Interviewer: The target is a gamma-glutamylcyclotransferase family protein from Bacillaceae: MHKVFVYGTLRKGGANEHYLKGATCISNRCWTYGELHDTGLGYPAIKEHPSTKVFGEIYVVDDDQLKLVDELEDYEEGGENNLYDRIKRTVYTNEGETEVFVYLGKNPLFEKSNLIESGDWMTYLQGE

The starting design is an 87-residue minibinder: QEEEDEEEDEENKEMLKILIYKQIKRMRKHVKNPDFSVKLEELDFLLKKADDLEDVEDVLEELQQLVQDFKEENGNEEAFKKFFPAF

The two are predicted to dock like this:
């Protein structure tokens, strides 16, 4: 079983929430350090940054579900053409810190991106 | 020095081309409107002809505009949802 931090279309109410059907949500309001960017391509990405916050949720997934999420992201472990890196990071919840998988965007995703100052994709979509 | 800068620029160009290619591929799978399909084919052609980073960046800007146009016409639903990586 793996913990995964989701901050974009996989979030509750997001376009792809159905891919996490049956997975346990252990936190529906948590955050990690980084900058949230709108890629302009219909989805967000986290850019490394030491002091800003990105808000999201934590789901517990098995190996099969993690593989489905990776395939949906076109992420291959050890792959050379990945647009995101899957890395373990500290995520902060009301109950404390935990280490979970976070997908960080790679450089090309930020070429013509826009900073989401709130760090919250779902709020950002409502204010479009 | 200069070789490192040229390699870095070439790597950035290649990664950006991969981003654009993947996005076009996703959109072509789900777009049914022939006007959008034609625009996607034009962008694919322009991407293949792009020589430098600026050309590739121009294609990216046009692709971003096309995504916005599609969202404005079809923003509520199923086809738009299929464009995305999930996170």

How does it sit?

Designer: All structures and binding outcomes here are computed predictions, not measurements. The binder's first and third helices lie against the target's Leu41 and the stretch from Pro108 to Lys112. Its tail reaches the target's Tyr7 to Leu10 loop and Glu73. Throughout, mutated residues are the binder's and their contact partners are the target's.

Interviewer: Take isoleucine in place of Gln23, which hydrogen-bonds to Leu41's backbone, and methionine in place of Pro85, which meets Thr9, Tyr43 and Glu73.

Designer: That variant underperforms in silico. Both new side chains touch Tyr43, but isoleucine cannot supply glutamine's hydrogen bond, which may be the cost.

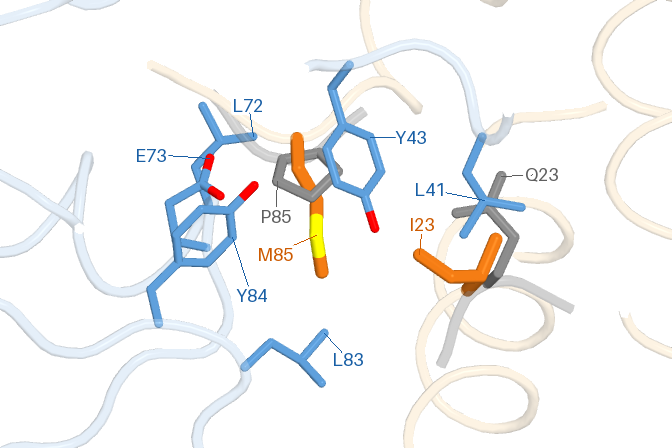
Mutations at 23 and 85 near the target's Leu41 and Tyr43, with old side chains gray, new ones orange and target residues blue. The close-ups each come from a single predicted structure, whose polar contacts are dashed; the description keeps to bonds found in a majority of the models.

Interviewer: What about isoleucine in place of Phe84, which lies against Thr9 and Leu41 through Tyr43, with valine in place of Ala86, which touches Leu10, Asn16 and Leu72?

Designer: The prediction is about level. Ile84 keeps Tyr43 and Val86 adds contacts, including the target's Tyr19, so gains may offset losses.

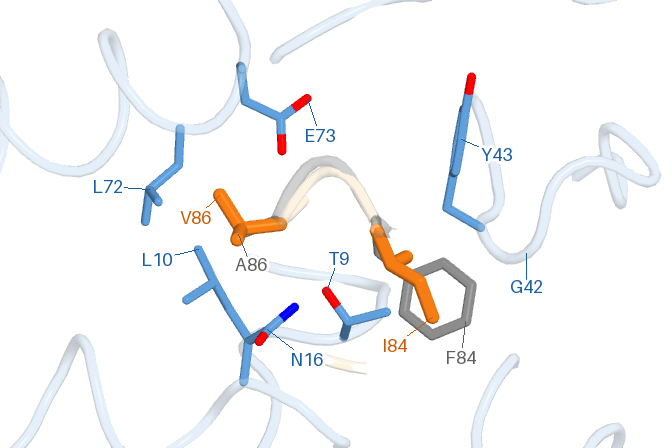
Ile84 and Val86 with the target's Leu10, Tyr43 and Leu72.

Interviewer: Leu19 nestles among Leu41, Leu83, Pro108 and Leu109. Suppose phenylalanine in place of Leu19, plus serine in place of Ala86?

Designer: It underperforms. Phe19 keeps the same partners, but the binder's Lys22 and Gln23 lose contacts, suggesting crowding. Ser86 trades nonpolar packing for a hydrogen bond to Thr9.

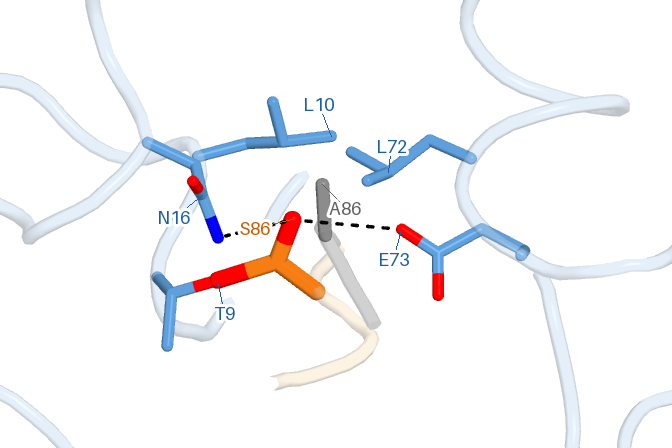
Serine in place of Ala86, near the target's Thr9 and Leu10.

Interviewer: And phenylalanine in place of Leu19, tyrosine in place of Arg26, which grazes Tyr43, Glu73 and Asp74, and aspartate in place of Glu57, beside Glu111?

Designer: This also falls behind in silico. Tyr26 only brushes Leu72, and Asp57 still faces a like charge. The binder's Lys22 and Gln23 lose the same contacts, pointing toward the shared phenylalanine.

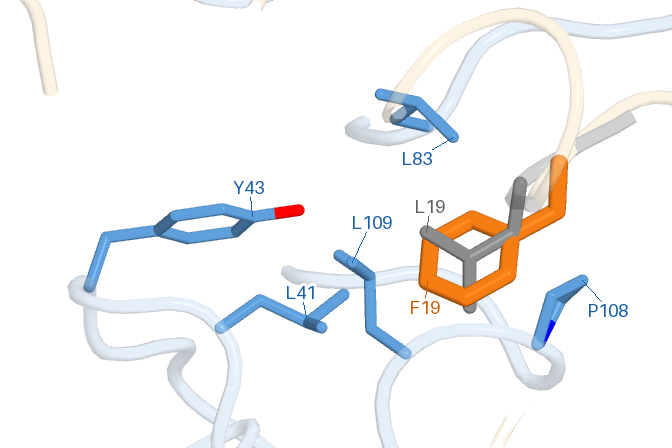
Phenylalanine in place of Leu19, among the target's Leu41, Leu83 and Pro108.

Interviewer: Gln64 bonds to the backbone of Thr39 and Lys112, and Lys71 pairs with Glu128. How about lysine in place of Gln64 and glutamine in place of Lys71?

Designer: There is little predicted change. Lys64 still donates hydrogen bonds to backbone, now at Thr39 and Glu111. The lost salt bridge seems dispensable.

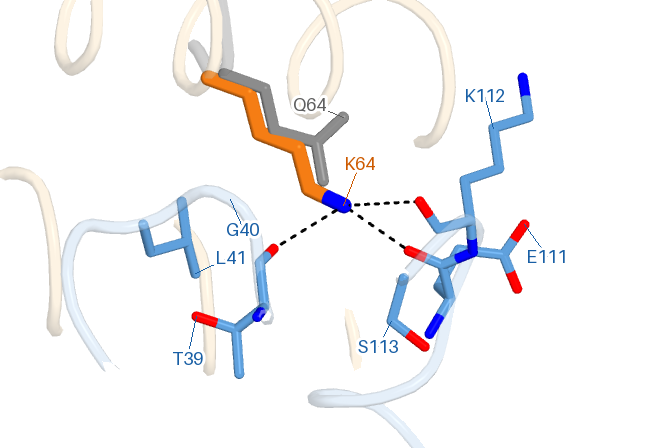
Lysine in place of Gln64, near the target's Thr39 and Glu111.

Interviewer: Consider arginine in place of Asn12, which has no steady partner, and serine in place of Phe87, which packs against Tyr7, Glu73, Tyr84 and Tyr103.

Designer: This outperforms the start in silico and becomes the parent sequence. Arg12 forms a salt bridge with Glu111, while Ser87 hydrogen-bonds to Tyr84 and, through its backbone, to Tyr7, Gly8 and Glu73. Either could explain the gain.

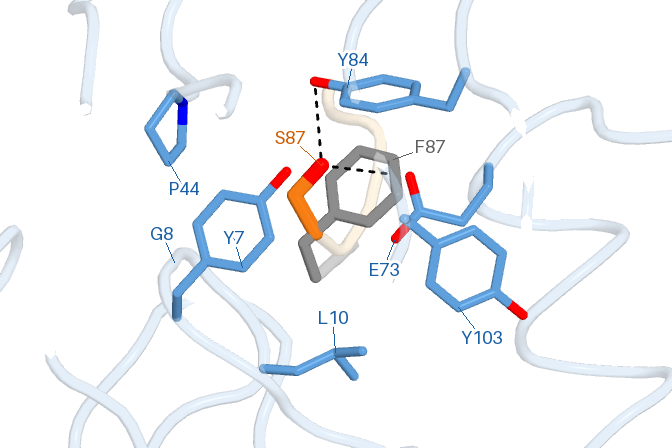
Serine in place of Phe87, near the target's Tyr7, Glu73 and Tyr84.

Interviewer: What of phenylalanine in place of Leu16, against Pro108 and Glu111, with aspartate in place of Glu61, which pairs with Lys112?

Designer: The variant underperforms. Both keep their partners, but the binder's Leu19 loses Leu109 and its Leu60 loses Leu41. The ring may shift the helices.

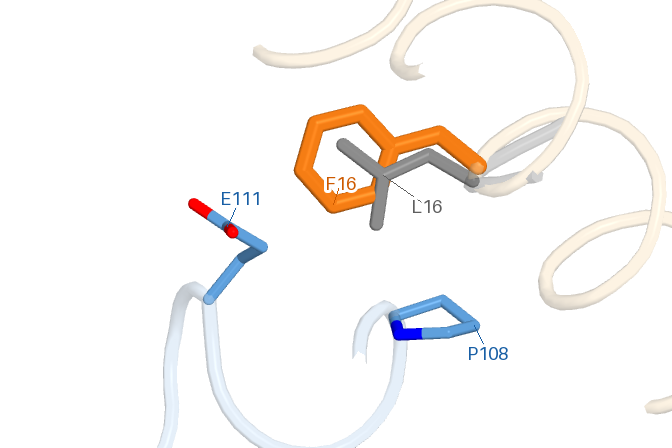
Phenylalanine in place of Leu16, beside the target's Pro108 and Glu111.

Interviewer: Now aspartate in place of Glu57, still near Glu111, and tyrosine in place of Ser87, at Tyr7, Glu73 and Tyr84?

Designer: They roughly match the parent sequence. Tyr87 adds packing on Leu10, Val69 and Tyr103, and Asp57 touches Lys112, without evident benefit.

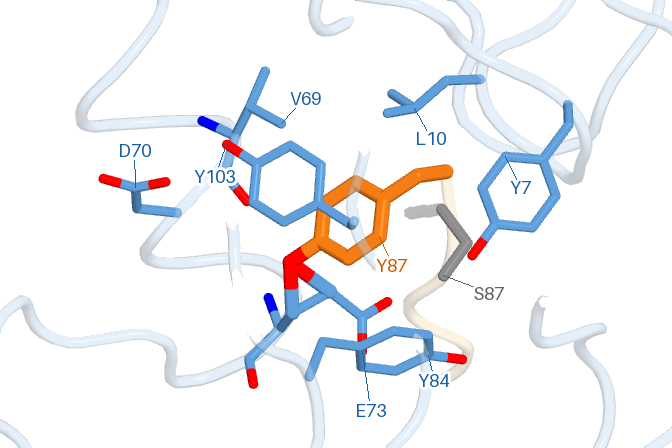
Tyrosine in place of Ser87, among the target's Tyr7, Leu10 and Tyr103.

Interviewer: Take histidine in place of Glu78, which has no steady contact, and glycine in place of Ala86, now against Thr9, Leu10, Leu72 and Glu73.

Designer: The pair outperforms in silico, giving a new parent sequence. His78 makes no steady contact either, while Gly86 forms backbone hydrogen bonds with Thr9 and Glu73. Glycine's flexibility may help the tail settle, though its effect isn't isolated.

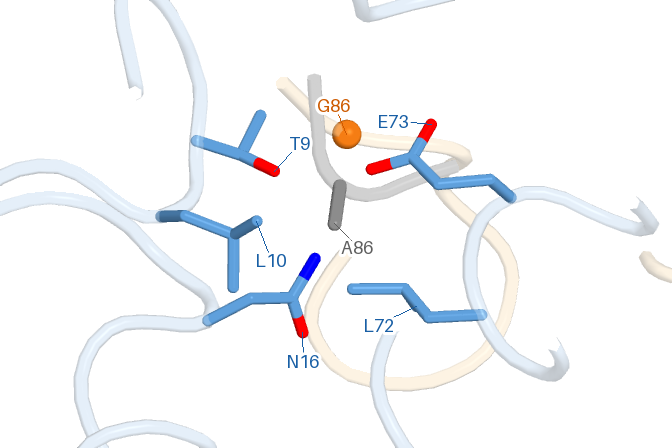
Glycine in place of Ala86, near the target's Thr9 and Glu73.

Interviewer: How about valine in place of Lys71, Glu128's partner, and valine in place of Lys81, which rests on Ala15?

Designer: The outcome is essentially unchanged. Val81 keeps Ala15 and Val71 has no steady partner, so that salt bridge again looks optional.

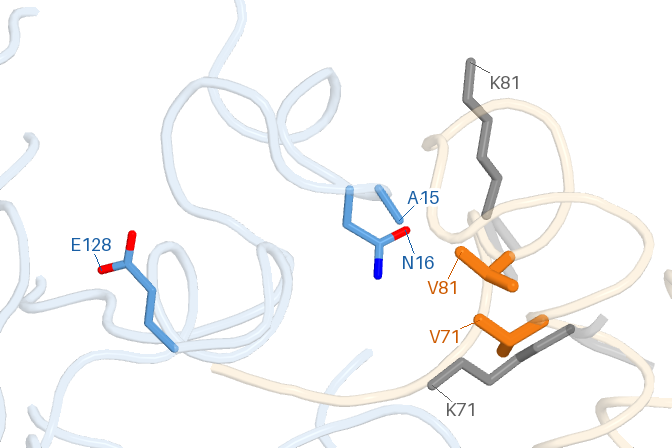
Val71 and Val81 with the target's Ala15 and Glu128.

Interviewer: Lys22 pairs with Asp74 and bonds to Asn81's backbone. Suppose glutamate in place of Leu19, in its nonpolar patch, phenylalanine in place of Lys22, and isoleucine in place of Phe80, which grazes Asn16 and Gly42?

Designer: That underperforms by a wide margin, with no reliable binding arrangement predicted. Placing a charge among leucines while removing a salt bridge is a plausible cause.

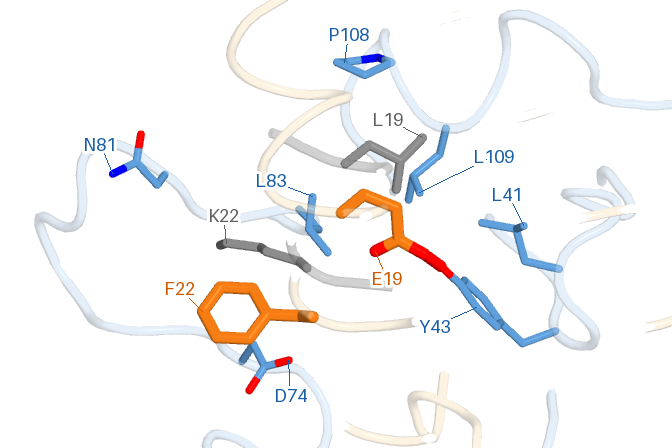
Mutations at 19 and 22, with the target's Leu41, Asp74 and Leu83.

Interviewer: And glutamate in place of Pro85, now on Tyr43 and Tyr84, with phenylalanine in place of Ser87, bonded to Tyr7, Gly8 and Glu73?

Designer: In silico, it underperforms. Glu85 leaves the tyrosines for Leu72, and Phe87 gains packing but loses backbone bonds to Tyr7 and Gly8. Since Tyr87 is tolerated, I suspect the glutamate, near acidic Glu73.

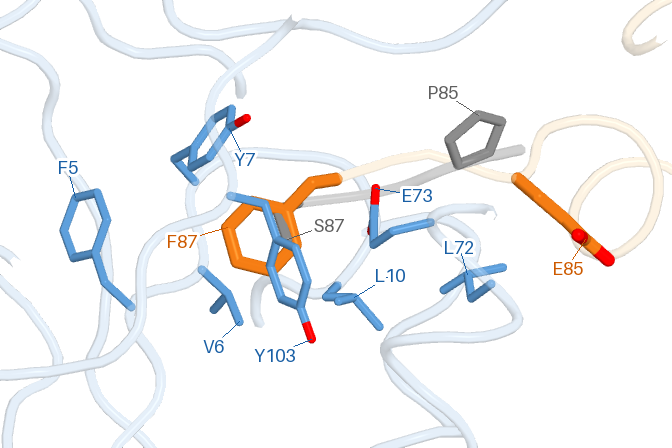
Glu85 and Phe87 with the target's Tyr7, Leu72 and Glu73.

Interviewer: What about isoleucine in place of Arg12, Glu111's partner, lysine in place of Met15, on Pro108, and alanine in place of Ser87, at Tyr7?

Designer: It holds about even. The salt bridge goes, Lys15 bonds to the target's Glu80 backbone, and Ala87 keeps backbone bonds to Tyr7 and Glu73. Neither arginine nor serine appears essential.

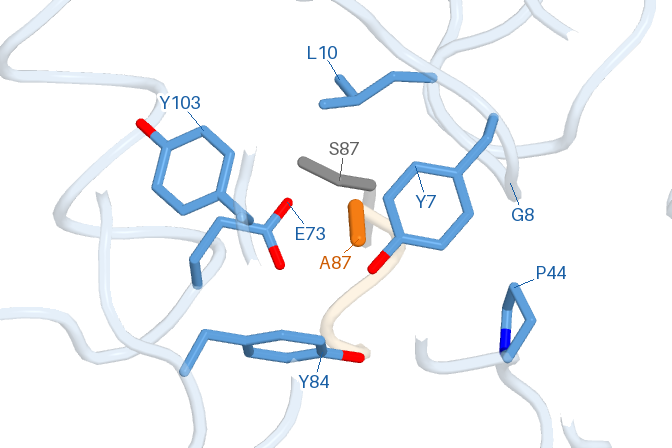
Alanine in place of Ser87, near the target's Tyr7 and Tyr84.

Interviewer: Consider glycine in place of Arg12, paired with Glu111, and glutamine in place of Leu60, which touches Leu41, Glu111 and Lys112.

Designer: The variant badly underperforms in silico. Gly12 has no steady contact, and Gln60 bonds to Glu111's backbone but leaves Leu41. Position 60 may need a nonpolar side chain, and glycine may also weaken the first helix.

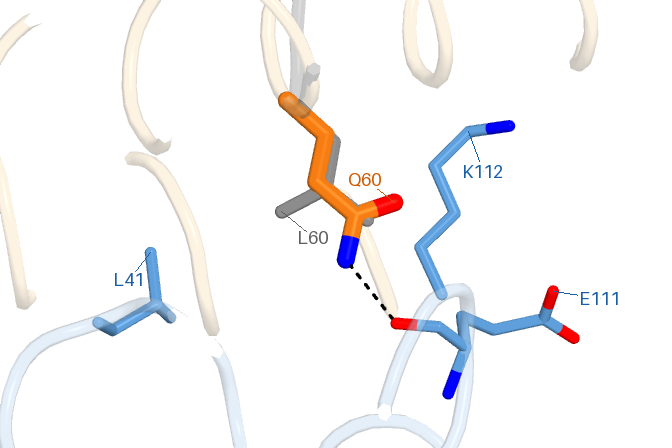
Glutamine in place of Leu60, near the target's Leu41, Glu111 and Lys112.

Interviewer: Take phenylalanine in place of Leu16, on Pro108 and Glu111, with leucine in place of Phe80, which skims Asn16 and Gly42.

Designer: It underperforms the parent sequence. Phe16 loses Pro108, and Leu80 has no steady partner. Both variants with Phe16 fall behind, suggesting the ring fits poorly.

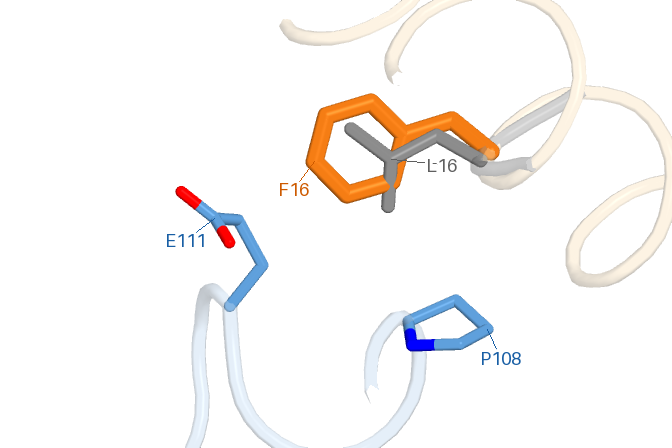
Phenylalanine in place of Leu16, with the target's Pro108 and Glu111.

Interviewer: What of glutamate in place of Leu60, by Leu41, Glu111 and Lys112, and arginine in place of Lys81, on Ala15?

Designer: They underperform heavily. Arg81 shifts to Asn16 and His18, while Glu60 retains only Lys112. Glu111 may repel it, and again a polar residue at 60 accompanies a large predicted loss.

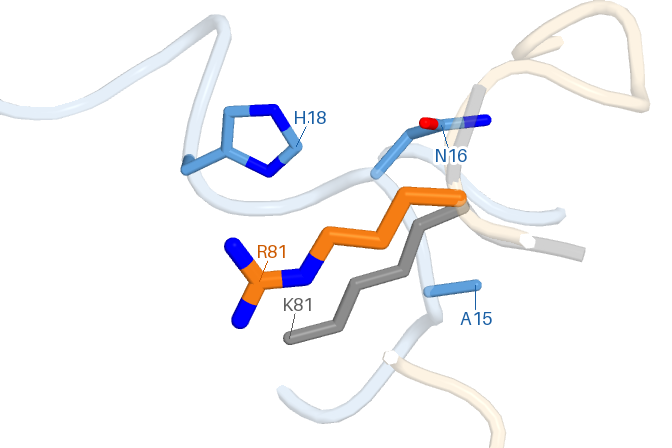
Arginine in place of Lys81, near the target's Ala15, Asn16 and His18.

Interviewer: And aspartate in place of Met15, on Pro108, glutamine in place of Lys81, on Ala15, and arginine in place of Pro85, on Tyr43 and Tyr84?

Designer: This variant outperforms in silico and is carried forward. Asp15 keeps Pro108, and Gln81 makes only glancing contacts. Arg85 keeps both tyrosines, adds Glu73 and bonds through its backbone to Thr9. Positive charge may suit that acidic neighborhood, though the mutations share the credit.

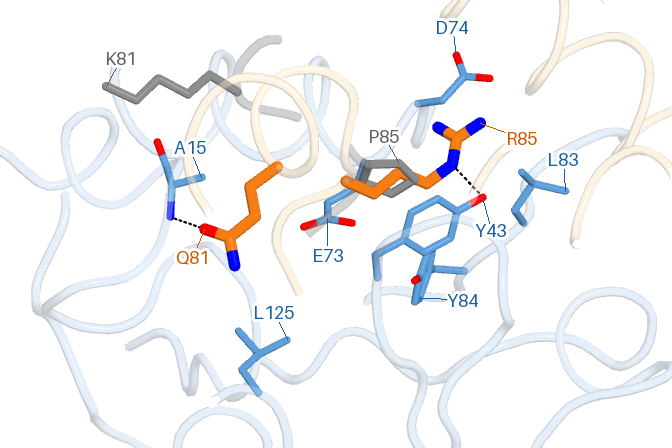
Gln81 and Arg85 with the target's Ala15, Tyr43, Glu73 and Tyr84.

Interviewer: Which design is best overall?

Designer: That last variant, which far outperforms the start in silico and has a confidently predicted interface. It carries Arg12, Asp15, His78, Gln81, Arg85, Gly86 and Ser87: QEEEDEEEDEERKEDLKILIYKQIKRMRKHVKNPDFSVKLEELDFLLKKADDLEDVEDVLEELQQLVQDFKEENGNEHAFQKFFRGS

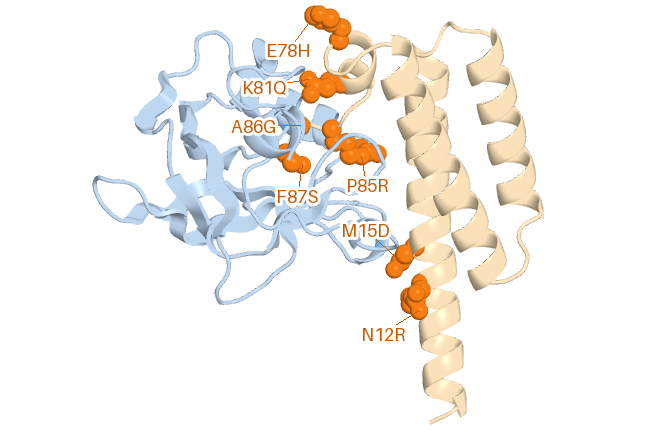
The final complex, with the target pale blue, the binder pale orange and changed side chains as orange spheres.

Interviewer: What does this target want from a binder?

Designer: The predictions favor leucine at binder positions 16, 19 and 60, facing the target's surface around Leu41, Pro108 and Glu111. Around them, the best design keeps Lys22 and Glu61 for salt bridges to the target's Asp74 and Lys112, and Gln23 and Gln64 for hydrogen bonds to its backbone.

In the tail, they favor arginine at 85 and glycine at 86, with backbone bonds to the target's Tyr7 to Leu10 loop and Glu73. Positions 71 and 87 are more forgiving. They disfavor phenylalanine at 16 or 19, polar residues at 60, and glutamate at 19 or 85, though each of those appears only alongside other mutations.